# A Nanobody Against a Phage CI Repressor Domain, One Substitution at a Time

The target is a bacteriophage CI repressor N-terminal domain-containing protein from Desulfovibrionaceae. All the structures and binding effects below are computed by a model, not measured at the bench, so whether any of these nanobodies really binds is unknown.

Target sequence, numbered from its first residue: MCQFNFPEAYARIQEATGCRTQTELAAYLGIRQSSISDAKRRGSIPADWLLILLRRKGFNPDWLISGQGARFLIPCGCAANASADSSQHA

Starting nanobody, also numbered straight along the chain: QVQLVESGGGLVQAGGSLRLSCAASGAGSRPLMMTWFRQAPGKEREFVAAVLWDSGTTTYLPSVKGRFTISRDNAKNTVYLQMSSLKPEDTAVYYCGGLFLLISEGGKQRFYWGQGTQVTVSS

This is the structural model for those sequences.
Amino acid sequence: MCQFNFPEAYARIQEATGCRTQTELAAYLGIRQSSISDAKRRGSIPADWLLILLRRKGFNPDWLISGQGARFLIPCGCAANASADSSQHA
Amino acid sequence: QVQLVESGGGLVQAGGSLRLSCAASGAGSRPLMMTWFRQAPGKEREFVAAVLWDSGTTTYLPSVKGRFTISRDNAKNTVYLQMSSLKPEDTAVYYCGGLFLLISEGGKQRFYWGQGTQVTVSS
């Protein structure tokens, strides 16, 4: 049975965002660094991080959490960034 | 264990409307985020809409923004997708997905998928 492993999930989030530090990740997500420290202490990934990554990059929440399944639920790079992104940045 | 059951799919004419439902069941758990995805034949599953359970914050695939509305009913642990101004390109199997906090398992987080419900939009 494949189980949630916070260090592995956090590492996948760092890979997905290209962020090396808590400061960089906090800036990427638009949150305080203390919120990242809190998540690390609790050993859980806040749902709003997953929503941000899904919305911005199309990352599969299931993959981010468990490493299972496709990395992207929205194909990255070809349509989403070049043509379909007229509705803007949130 | 959480189970997600979609309903409300069917055949509808272009320009029509349809409401999908996804009921969540599972003792000792609560939703953190509920989503809708869709998959057309021969294509990858794509994001459609999501709602954060506590805040009610929503987000949408740009091509459905303004036509689809995701909503939730906390009392029923149910998420809805109201689809209007439907187009043939909306034809797909629609999947409910959700991130849950498993209270009875020490607060672990797990993402679950439903079985899917077919939506067919005829021209």
């Amino acid at each position: 049975m494949c189980q949630f492993n916070f260090p592995e999930a956090y590492a996948r989030i760092q890979e997905a965002t290209g962020c090396r530090t808590q400061t960089e990740l906090a800036a990427y997500l638009g949150i305080r660094q203390s919120s990242i420290s809190d998540a690390k202490r609790r050993g859980s990934i806040p749902a709003d991080w997953l929503l941000i990554l899904l919305r911005r990059k199309g990352f599969n929440p299931d993959w981010l959490i468990s490493g299972q399944g496709a990395r992207f639920l929205i194909p990255c790079g070809c349509a989403a960034n070049a043509s379909a992104d007229s509705s803007q940045h949130a | 264990q959480v189970q997600l059951v979609e309903s409300g799919g069917g055949l509808v004419q272009a320009g029509g409307s349809l409401r999908l439902s996804c009921a969540a069941s599972g003792a000792g758990s609560r939703p953190l985020m509920m989503t809708w995805f869709r998959q057309a034949p021969g294509k990858e599953r794509e994001f459609v809409a999501a709602v954060l359970w506590d805040s009610g914050t929503t987000t949408y695939l740009p091509s459905v923004k303004g036509r689809f509305t995701i909503s939730r009913d906390n009392a029923k642990n149910t998420v809805y997708l109201q689809m209007s101004s439907l187009k043939p390109e909306d034809t797909a199997v629609y999947y409910c997905g959700g991130l849950f906090l498993l209270i009875s398992e020490g607060g672990k987080q797990r993402f679950y998928w439903g079985q899917g419900t077919q939506v067919t939009v005829s021209s």

## Gln109 to Arg

What happens when a neutral polar side chain in CDR3 becomes a longer, positively charged one? In the starting design, the binder's Gln109 rests against the target's Ser44 and Ile45, and its side chain hydrogen-bonds to the backbone of Ile45. The substitution is Gln109 to Arg.

Computed binding goes down, by a plain margin, and the starting design remains the template. The model finds no placement for Arg109 that can be trusted, so there are no new contacts to read. One possible reason is that Gln109 already suits this spot, and a bulkier, charged side chain disturbs it.

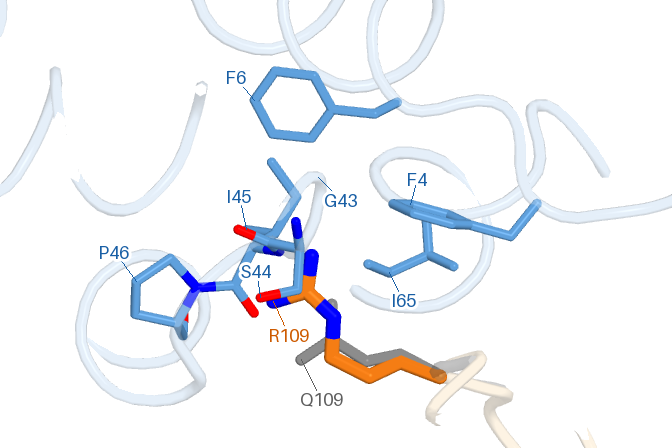
Close-up of Gln109 to Arg, with the old side chain gray, the new one orange and the target's Phe4, Phe6, Gly43, Ser44, Ile45, Pro46 and Ile65 blue, the variant laid onto the earlier design's pose. Throughout, dashed lines are the polar contacts of just the one model drawn; only those that persist from model to model count as bonds in the text.

## Phe111 to Asn

Does the far end of CDR3 need its aromatic ring? The binder's Phe111 packs against the target's Pro61 and Asp62. Here it is replaced by Asn, which is smaller and polar.

The predicted loss is large, and the template does not change. The variant has no reliable modelled pose, so what Asn111 would touch is unclear. Asn offers much less nonpolar surface than Phe, which probably matters beside a proline.

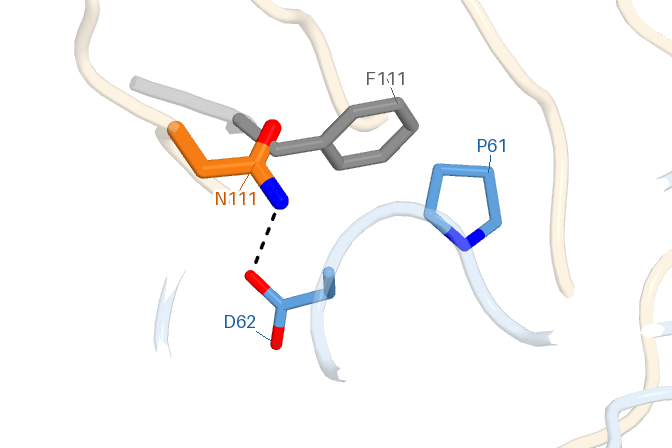
Close-up of Phe111 to Asn, with the target's Pro61 and Asp62 drawn.

## Phe111 to Lys

If a small polar residue is one test of this position, what about a long, charged one? The template still has Phe111 against Pro61 and Asp62 of the target. Lys brings a positive charge close to the acidic Asp62, so a favorable charge pairing is conceivable.

The modelled interaction gets much weaker, and Phe111 stays. Again the model does not commit to a binding pose, and no pairing with Asp62 can be claimed. The likely lesson is that the chance of a charge pair does not make up for losing the aromatic ring.

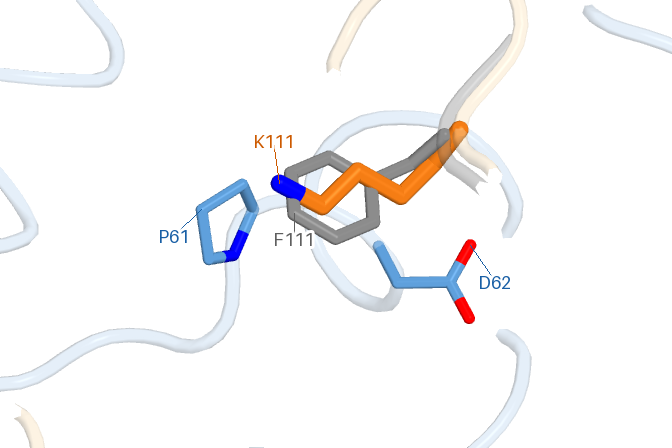
Close-up of Phe111 to Lys, the variant laid onto the earlier design's pose, with the target's Pro61 and Asp62 drawn.

## Leu32 to Trp

Can a residue at the edge of the interface do more if it is made larger? The binder's Leu32, in CDR1, only grazes the target's Ala47. Trp keeps the nonpolar character but is far bulkier.

This variant is expected to hurt binding, plainly though not drastically, so Leu32 is kept. With no dependable pose, the contacts cannot explain the result. Size is the simplest suspect: a side chain as big as Trp may not fit where Leu sits.

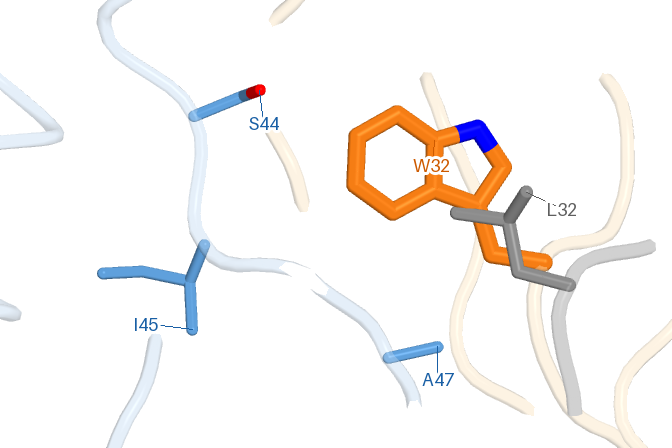
Close-up of Leu32 to Trp, with the target's Ser44, Ile45 and Ala47 drawn.

## Gln109 to Trp

Would a large aromatic group serve position 109 better than a polar one? In the template, Gln109 still lies along the target's Ser44 and Ile45 and hydrogen-bonds to the Ile45 backbone. Trp could offer more surface to Ile45, but it is much larger than Gln.

Predicted affinity is lower, again by a plain margin, and Gln109 remains. The model gives no pose firm enough to show where Trp109 goes. Bulk is a reasonable explanation, since Arg, also larger than Gln, loses out on this same template.

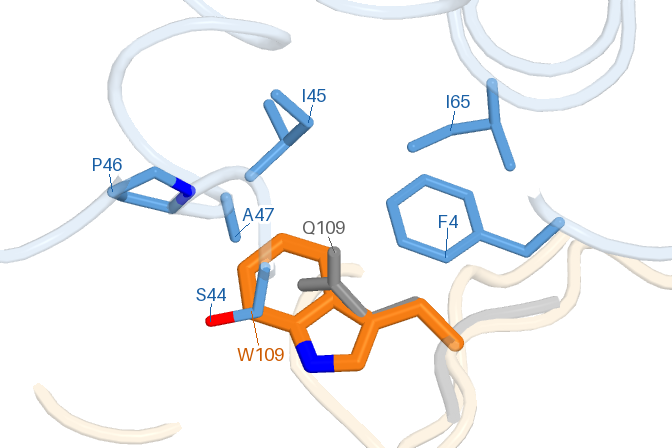
Close-up of Gln109 to Trp, the variant laid onto the earlier design's pose, with the target's Phe4, Ser44, Ile45, Pro46, Ala47 and Ile65 drawn.

## Phe111 to Val

Is it enough for position 111 to be nonpolar, or does size count too? Phe111 packs on the target's Pro61 and Asp62. Val is also nonpolar, but it is smaller and has no ring.

Computed binding drops plainly, though less severely than with Asn or Lys, and the template is unchanged. The pose is too uncertain to list new contacts. Taken with the two polar variants, this suggests that nonpolar character helps here but that Val is too small to replace Phe.

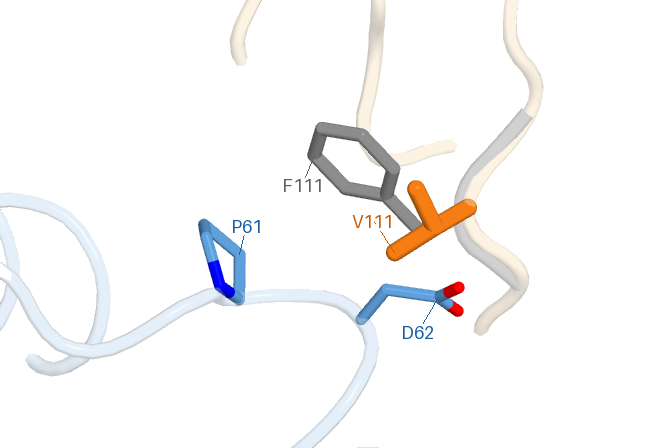
Close-up of Phe111 to Val, the variant laid onto the earlier design's pose, with the target's Pro61 and Asp62 drawn.

## Met33 to Phe

What if the nonpolar residue in CDR1 is swapped for an aromatic one? The binder's Met33 packs on the target's Leu51, on a helix lined with other nonpolar side chains. Phe is nonpolar as well, but replaces a flexible chain with a flat ring.

This brings a large predicted gain, and the Phe33 variant becomes the new template. Phe33 now packs on Ala47, Leu50, Leu51 and Leu54 of the target, and the whole pose shifts. Other binder residues rearrange: Phe37 trades Leu73 for Ile74, Arg45 picks up Ile74, and Phe111 reaches Leu54, while Phe47 lets go of Leu54 and Thr59 of Leu51. The broader nonpolar contact made by the ring is the likeliest source of the gain, although the shift in pose may contribute.

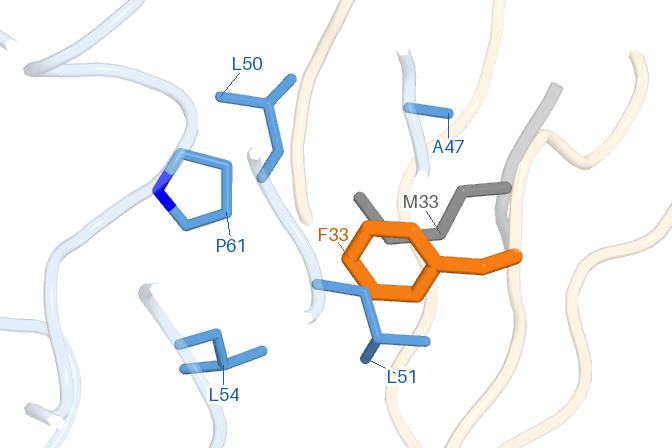
Close-up of Met33 to Phe, with the target's Ala47, Leu50, Leu51, Leu54 and Pro61 drawn.

## Gln109 to Arg, with Phe33 in place

Does a substitution already seen on the first template behave the same way on the new one? The surroundings have changed: Gln109 now packs on the target's Ile65, and its hydrogen bond to Ile45 is no longer listed. The substitution is once more Gln109 to Arg.

This time predicted affinity is higher, by a plain margin, and the template now carries both Phe33 and Arg109. The Arg109 side chain hydrogen-bonds to the backbone of Ile45 while still packing on Ile65, in a slightly shifted pose. A plausible reading is that Arg is long enough to restore a polar contact that Gln no longer makes here. The same substitution can therefore hurt or help depending on its neighbors.

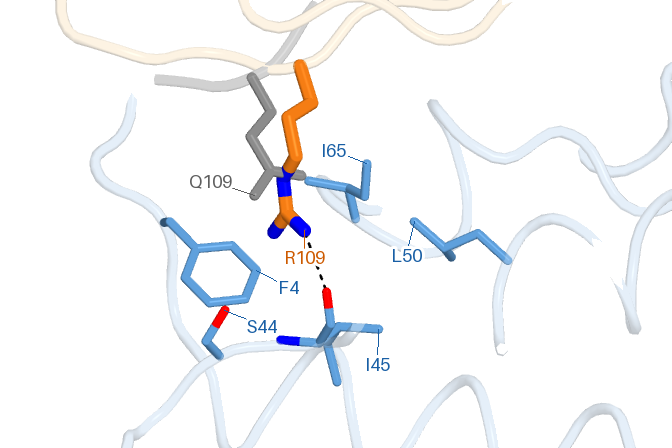
Close-up of Gln109 to Arg on the Phe33 template, with the target's Phe4, Ser44, Ile45, Leu50 and Ile65 drawn.

## Phe33 to Val

How much of Phe33 can be trimmed away? In the template it packs on the target's Ala47, Leu50, Leu51 and Leu54. Val stays nonpolar but loses the ring and much of the size.

The modelled interaction becomes far weaker, and Phe33 is retained. The binder settles into a different pose, in which Val33 packs on Pro61 instead of the leucines. Val is probably too small to cover the nonpolar patch that Phe fills.

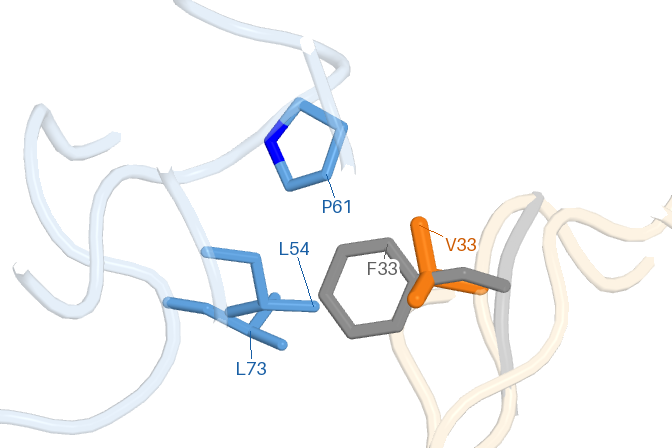
Close-up of Phe33 to Val, the old binder laid onto the new pose, with the target's Leu54, Pro61 and Leu73 drawn.

## Lys108 to Pro

Does the neighbor of Arg109 matter if it does not hold on to the target itself? The binder's Lys108, in CDR3, has no steady contact there. Pro removes its charge and makes the backbone stiffer.

Computed binding hardly moves, and Lys108 stays in the template. Pro108 has no lasting contact either, though the pose shifts a little. A residue that touches nothing firmly has little to lose, which fits the flat result.

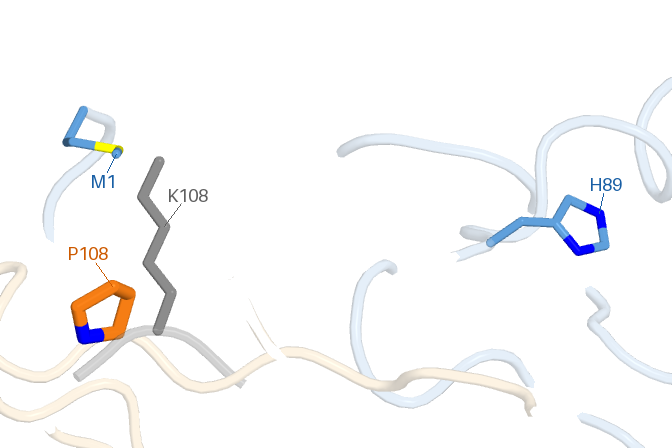
Close-up of Lys108 to Pro, with the target's Met1 and His89 drawn.

## Phe33 to Asp

What does a negative charge do in the middle of the nonpolar contact? Phe33 sits against Ala47, Leu50, Leu51 and Leu54 of the target. Asp is smaller, polar and charged.

A large predicted loss follows, so the template keeps Phe33. No credible pose emerges for the variant. Burying a charge among leucines is unfavorable in general, and that is probably the trouble here.

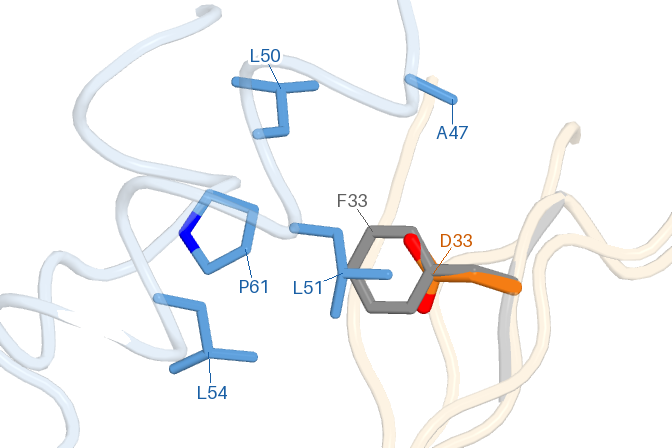
Close-up of Phe33 to Asp, the variant laid onto the earlier design's pose, with the target's Ala47, Leu50, Leu51, Leu54 and Pro61 drawn.

## Phe111 to Leu

Could a large nonpolar side chain without a ring stand in for Phe111? In the current template Phe111 packs on the target's Leu54, Pro61 and Leu73, and its backbone hydrogen-bonds to Asp62. Leu keeps the nonpolar character and a good part of the size.

Predicted affinity is plainly lower, and Phe111 is kept. Leu111 holds on to Pro61, Leu73 and the backbone hydrogen bond to Asp62, but its contact with Leu54 is gone. The pose also shifts: Phe33 loses Ala47, while Arg45 gains Leu73 and Tyr95 gains Pro75. The smaller reach of Leu is the likely cost.

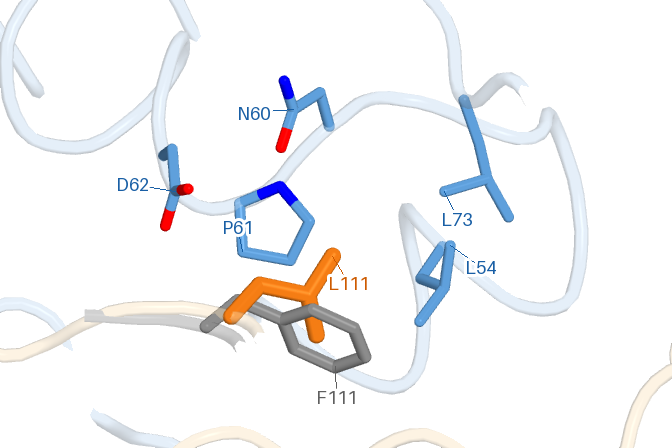
Close-up of Phe111 to Leu, with the target's Leu54, Asn60, Pro61, Asp62 and Leu73 drawn.

## Phe33 to Gly

What is left if the side chain at position 33 is removed altogether? Phe33 covers the target's Ala47, Leu50, Leu51 and Leu54. Gly has nothing to put in its place.

Computed binding falls steeply, and the template stands. Gly33 only brushes Leu51, and in the shifted pose the binder's Ala50 and Leu52 also lose Leu51. Leu99 gains a contact with Ala47, which evidently does not compensate. The missing nonpolar surface is the natural explanation.

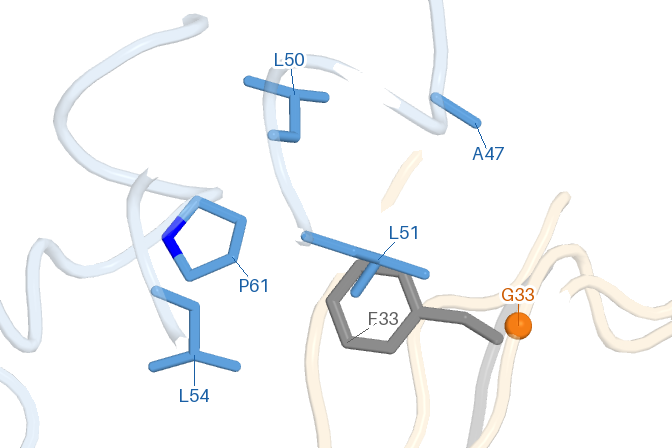
Close-up of Phe33 to Gly, with the target's Ala47, Leu50, Leu51, Leu54 and Pro61 drawn.

## Lys108 to Asn

Does position 108 respond to a small polar residue? Lys108 still has no steady partner on the target. Asn is shorter and uncharged.

The predicted effect is close to nil, and the template is left alone. Asn108 just skims the target's Cys2. As with Pro, losing the positive charge seems to cost nothing, presumably because Lys108 was not using it at the interface.

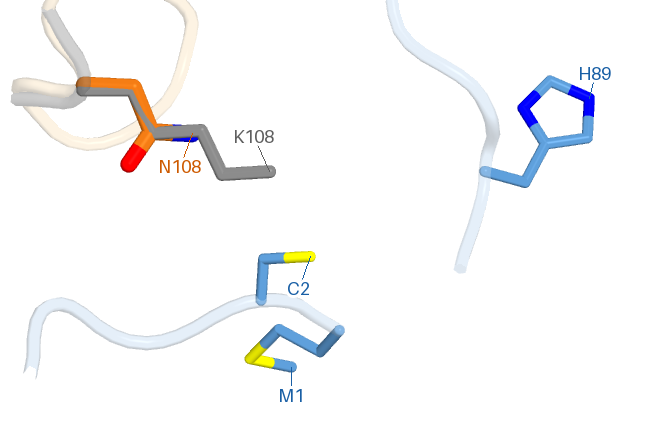
Close-up of Lys108 to Asn, with the target's Met1, Cys2 and His89 drawn.

## Thr59 to Tyr

Can a large aromatic residue in CDR2 add useful contact? The binder's Thr59 does little more than graze the target's Arg55. Tyr is much bigger, with a ring and a hydroxyl.

The modelled interaction is about as strong as before, so Thr59 remains. Yet Tyr59 does pack on Leu51 and Arg55, and in the shifted pose the binder's Glu44 gains Cys76. The contacts do not explain why these additions bring no predicted benefit.

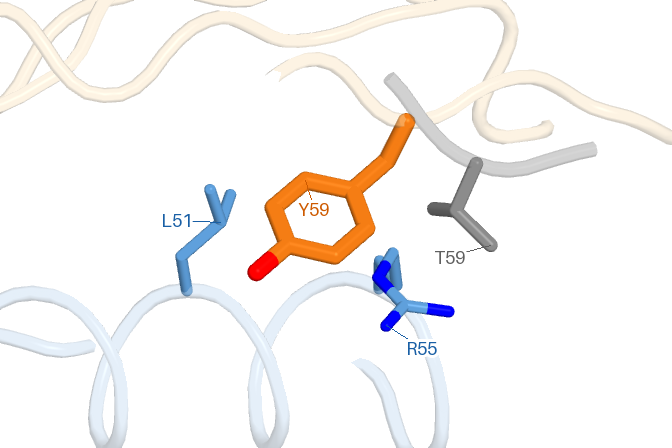
Close-up of Thr59 to Tyr, with the target's Leu51 and Arg55 drawn.

## Thr59 to Ser

And if position 59 gets smaller instead? Thr59 makes only its light contact with Arg55 on the target. Ser keeps the hydroxyl and drops a methyl group.

Predicted affinity stays level, and the substitution is not carried forward. Ser59 packs on Arg55 and hydrogen-bonds to it, in a slightly shifted pose. As with Tyr, better-looking local contacts bring no expected gain, and the contacts alone do not say why.

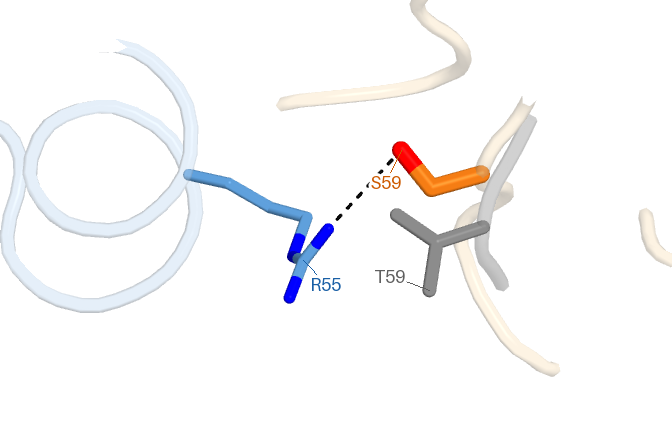
Close-up of Thr59 to Ser, with the target's Arg55 drawn.

## Phe33 to Pro

Can a rigid nonpolar residue replace the ring in CDR1? Phe33 packs on the target's Ala47, Leu50, Leu51 and Leu54. Pro is nonpolar too, but compact, and it restrains the backbone.

The substitution is expected to hurt badly, and Phe33 stays. The model offers no convincing pose. Pro has less nonpolar surface than Phe, a shortfall it shares with Val, Gly and Asp at this position.

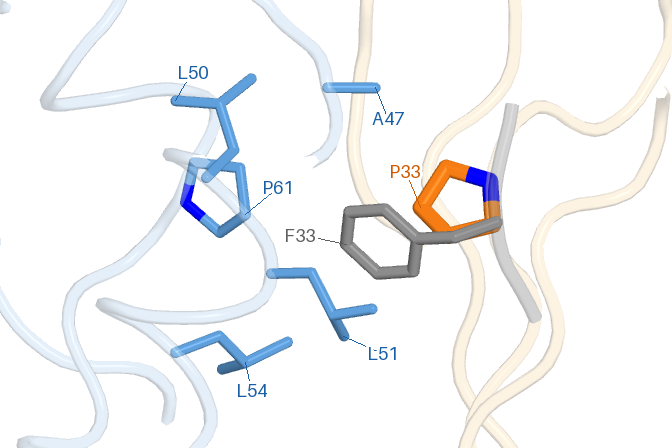
Close-up of Phe33 to Pro, with the target's Ala47, Leu50, Leu51, Leu54 and Pro61 drawn.

## Glu105 to Arg

Does reversing a charge in CDR3 matter away from the main contacts? The binder's Glu105 has no steady contact with the target. Arg turns its negative charge into a positive one.

There is no real change in computed binding, and Glu105 is kept. Arg105 finds no stable partner either, although the pose moves slightly. Without a nearby partner, the sign of the charge probably has little to act on.

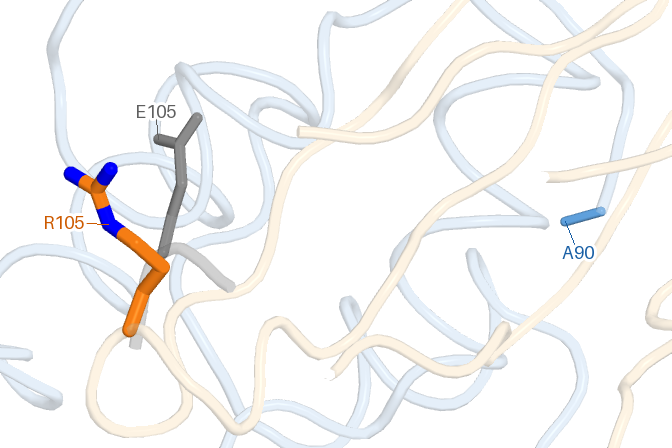
Close-up of Glu105 to Arg, with the target's Ala90 drawn.

## Tyr112 to Phe

Is the hydroxyl of Tyr112 doing anything for binding? This CDR3 residue sits next to the important Phe111 but has no steady contact with the target itself. Phe keeps the ring and removes only the hydroxyl.

The prediction is essentially unchanged, and the template keeps Tyr112. Phe112 makes no lasting contact, and the pose shifts slightly. The hydroxyl appears to be dispensable for the modelled interface.

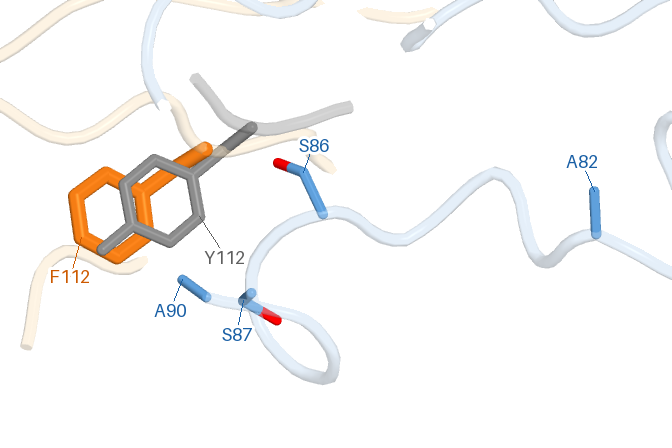
Close-up of Tyr112 to Phe, with the target's Ala82, Ser86, Ser87 and Ala90 drawn.

## The best design

The best design overall is the template carrying Met33 to Phe and Gln109 to Arg. Its predicted binding is far stronger than that of the starting nanobody, and its modelled interface is confident.

Final nanobody: QVQLVESGGGLVQAGGSLRLSCAASGAGSRPLFMTWFRQAPGKEREFVAAVLWDSGTTTYLPSVKGRFTISRDNAKNTVYLQMSSLKPEDTAVYYCGGLFLLISEGGKRRFYWGQGTQVTVSS

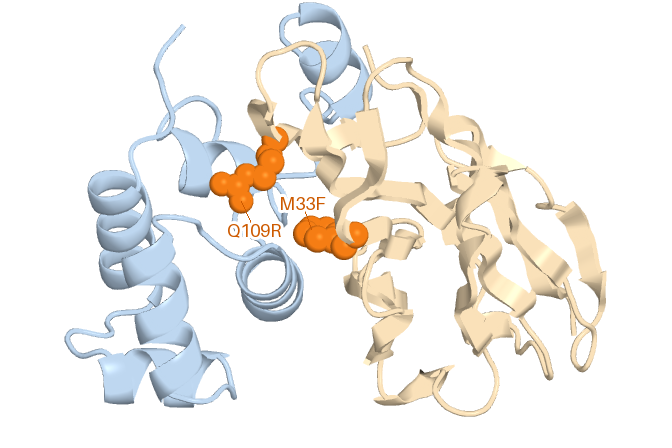
The whole final complex, with the target pale blue, the binder pale orange and the side chains that differ from the start shown as orange spheres.

## What this target wants from a binder

The predictions favor a large aromatic residue at binder position 33. It faces a nonpolar patch made by the target's Ala47, Leu50, Leu51 and Leu54. Phe is far better there than Met, and Val, Gly, Pro and Asp all give large predicted losses against Phe. Small side chains and charge are best avoided.

Position 111 also favors Phe, which packs on Leu54, Pro61 and Leu73. Asn and Lys are the most damaging, while the nonpolar Val and Leu still fall plainly short. Both nonpolar character and size seem to count.

Position 109 depends on its surroundings. With Met33, Gln is favored over Arg and Trp; with Phe33, Arg is favored over Gln, probably through its hydrogen bond to the Ile45 backbone. A substitution that fails on one template may deserve another look after the pose shifts. At position 32, Trp is predicted to be worse than Leu, so extra bulk there looks risky, though that was seen only with Met33.

Positions 59, 105, 108 and 112 tolerate the changes tried, so they offer little predicted leverage but some freedom to adjust other properties. Position 59 adds a caution: new contacts in a model do not guarantee a predicted gain.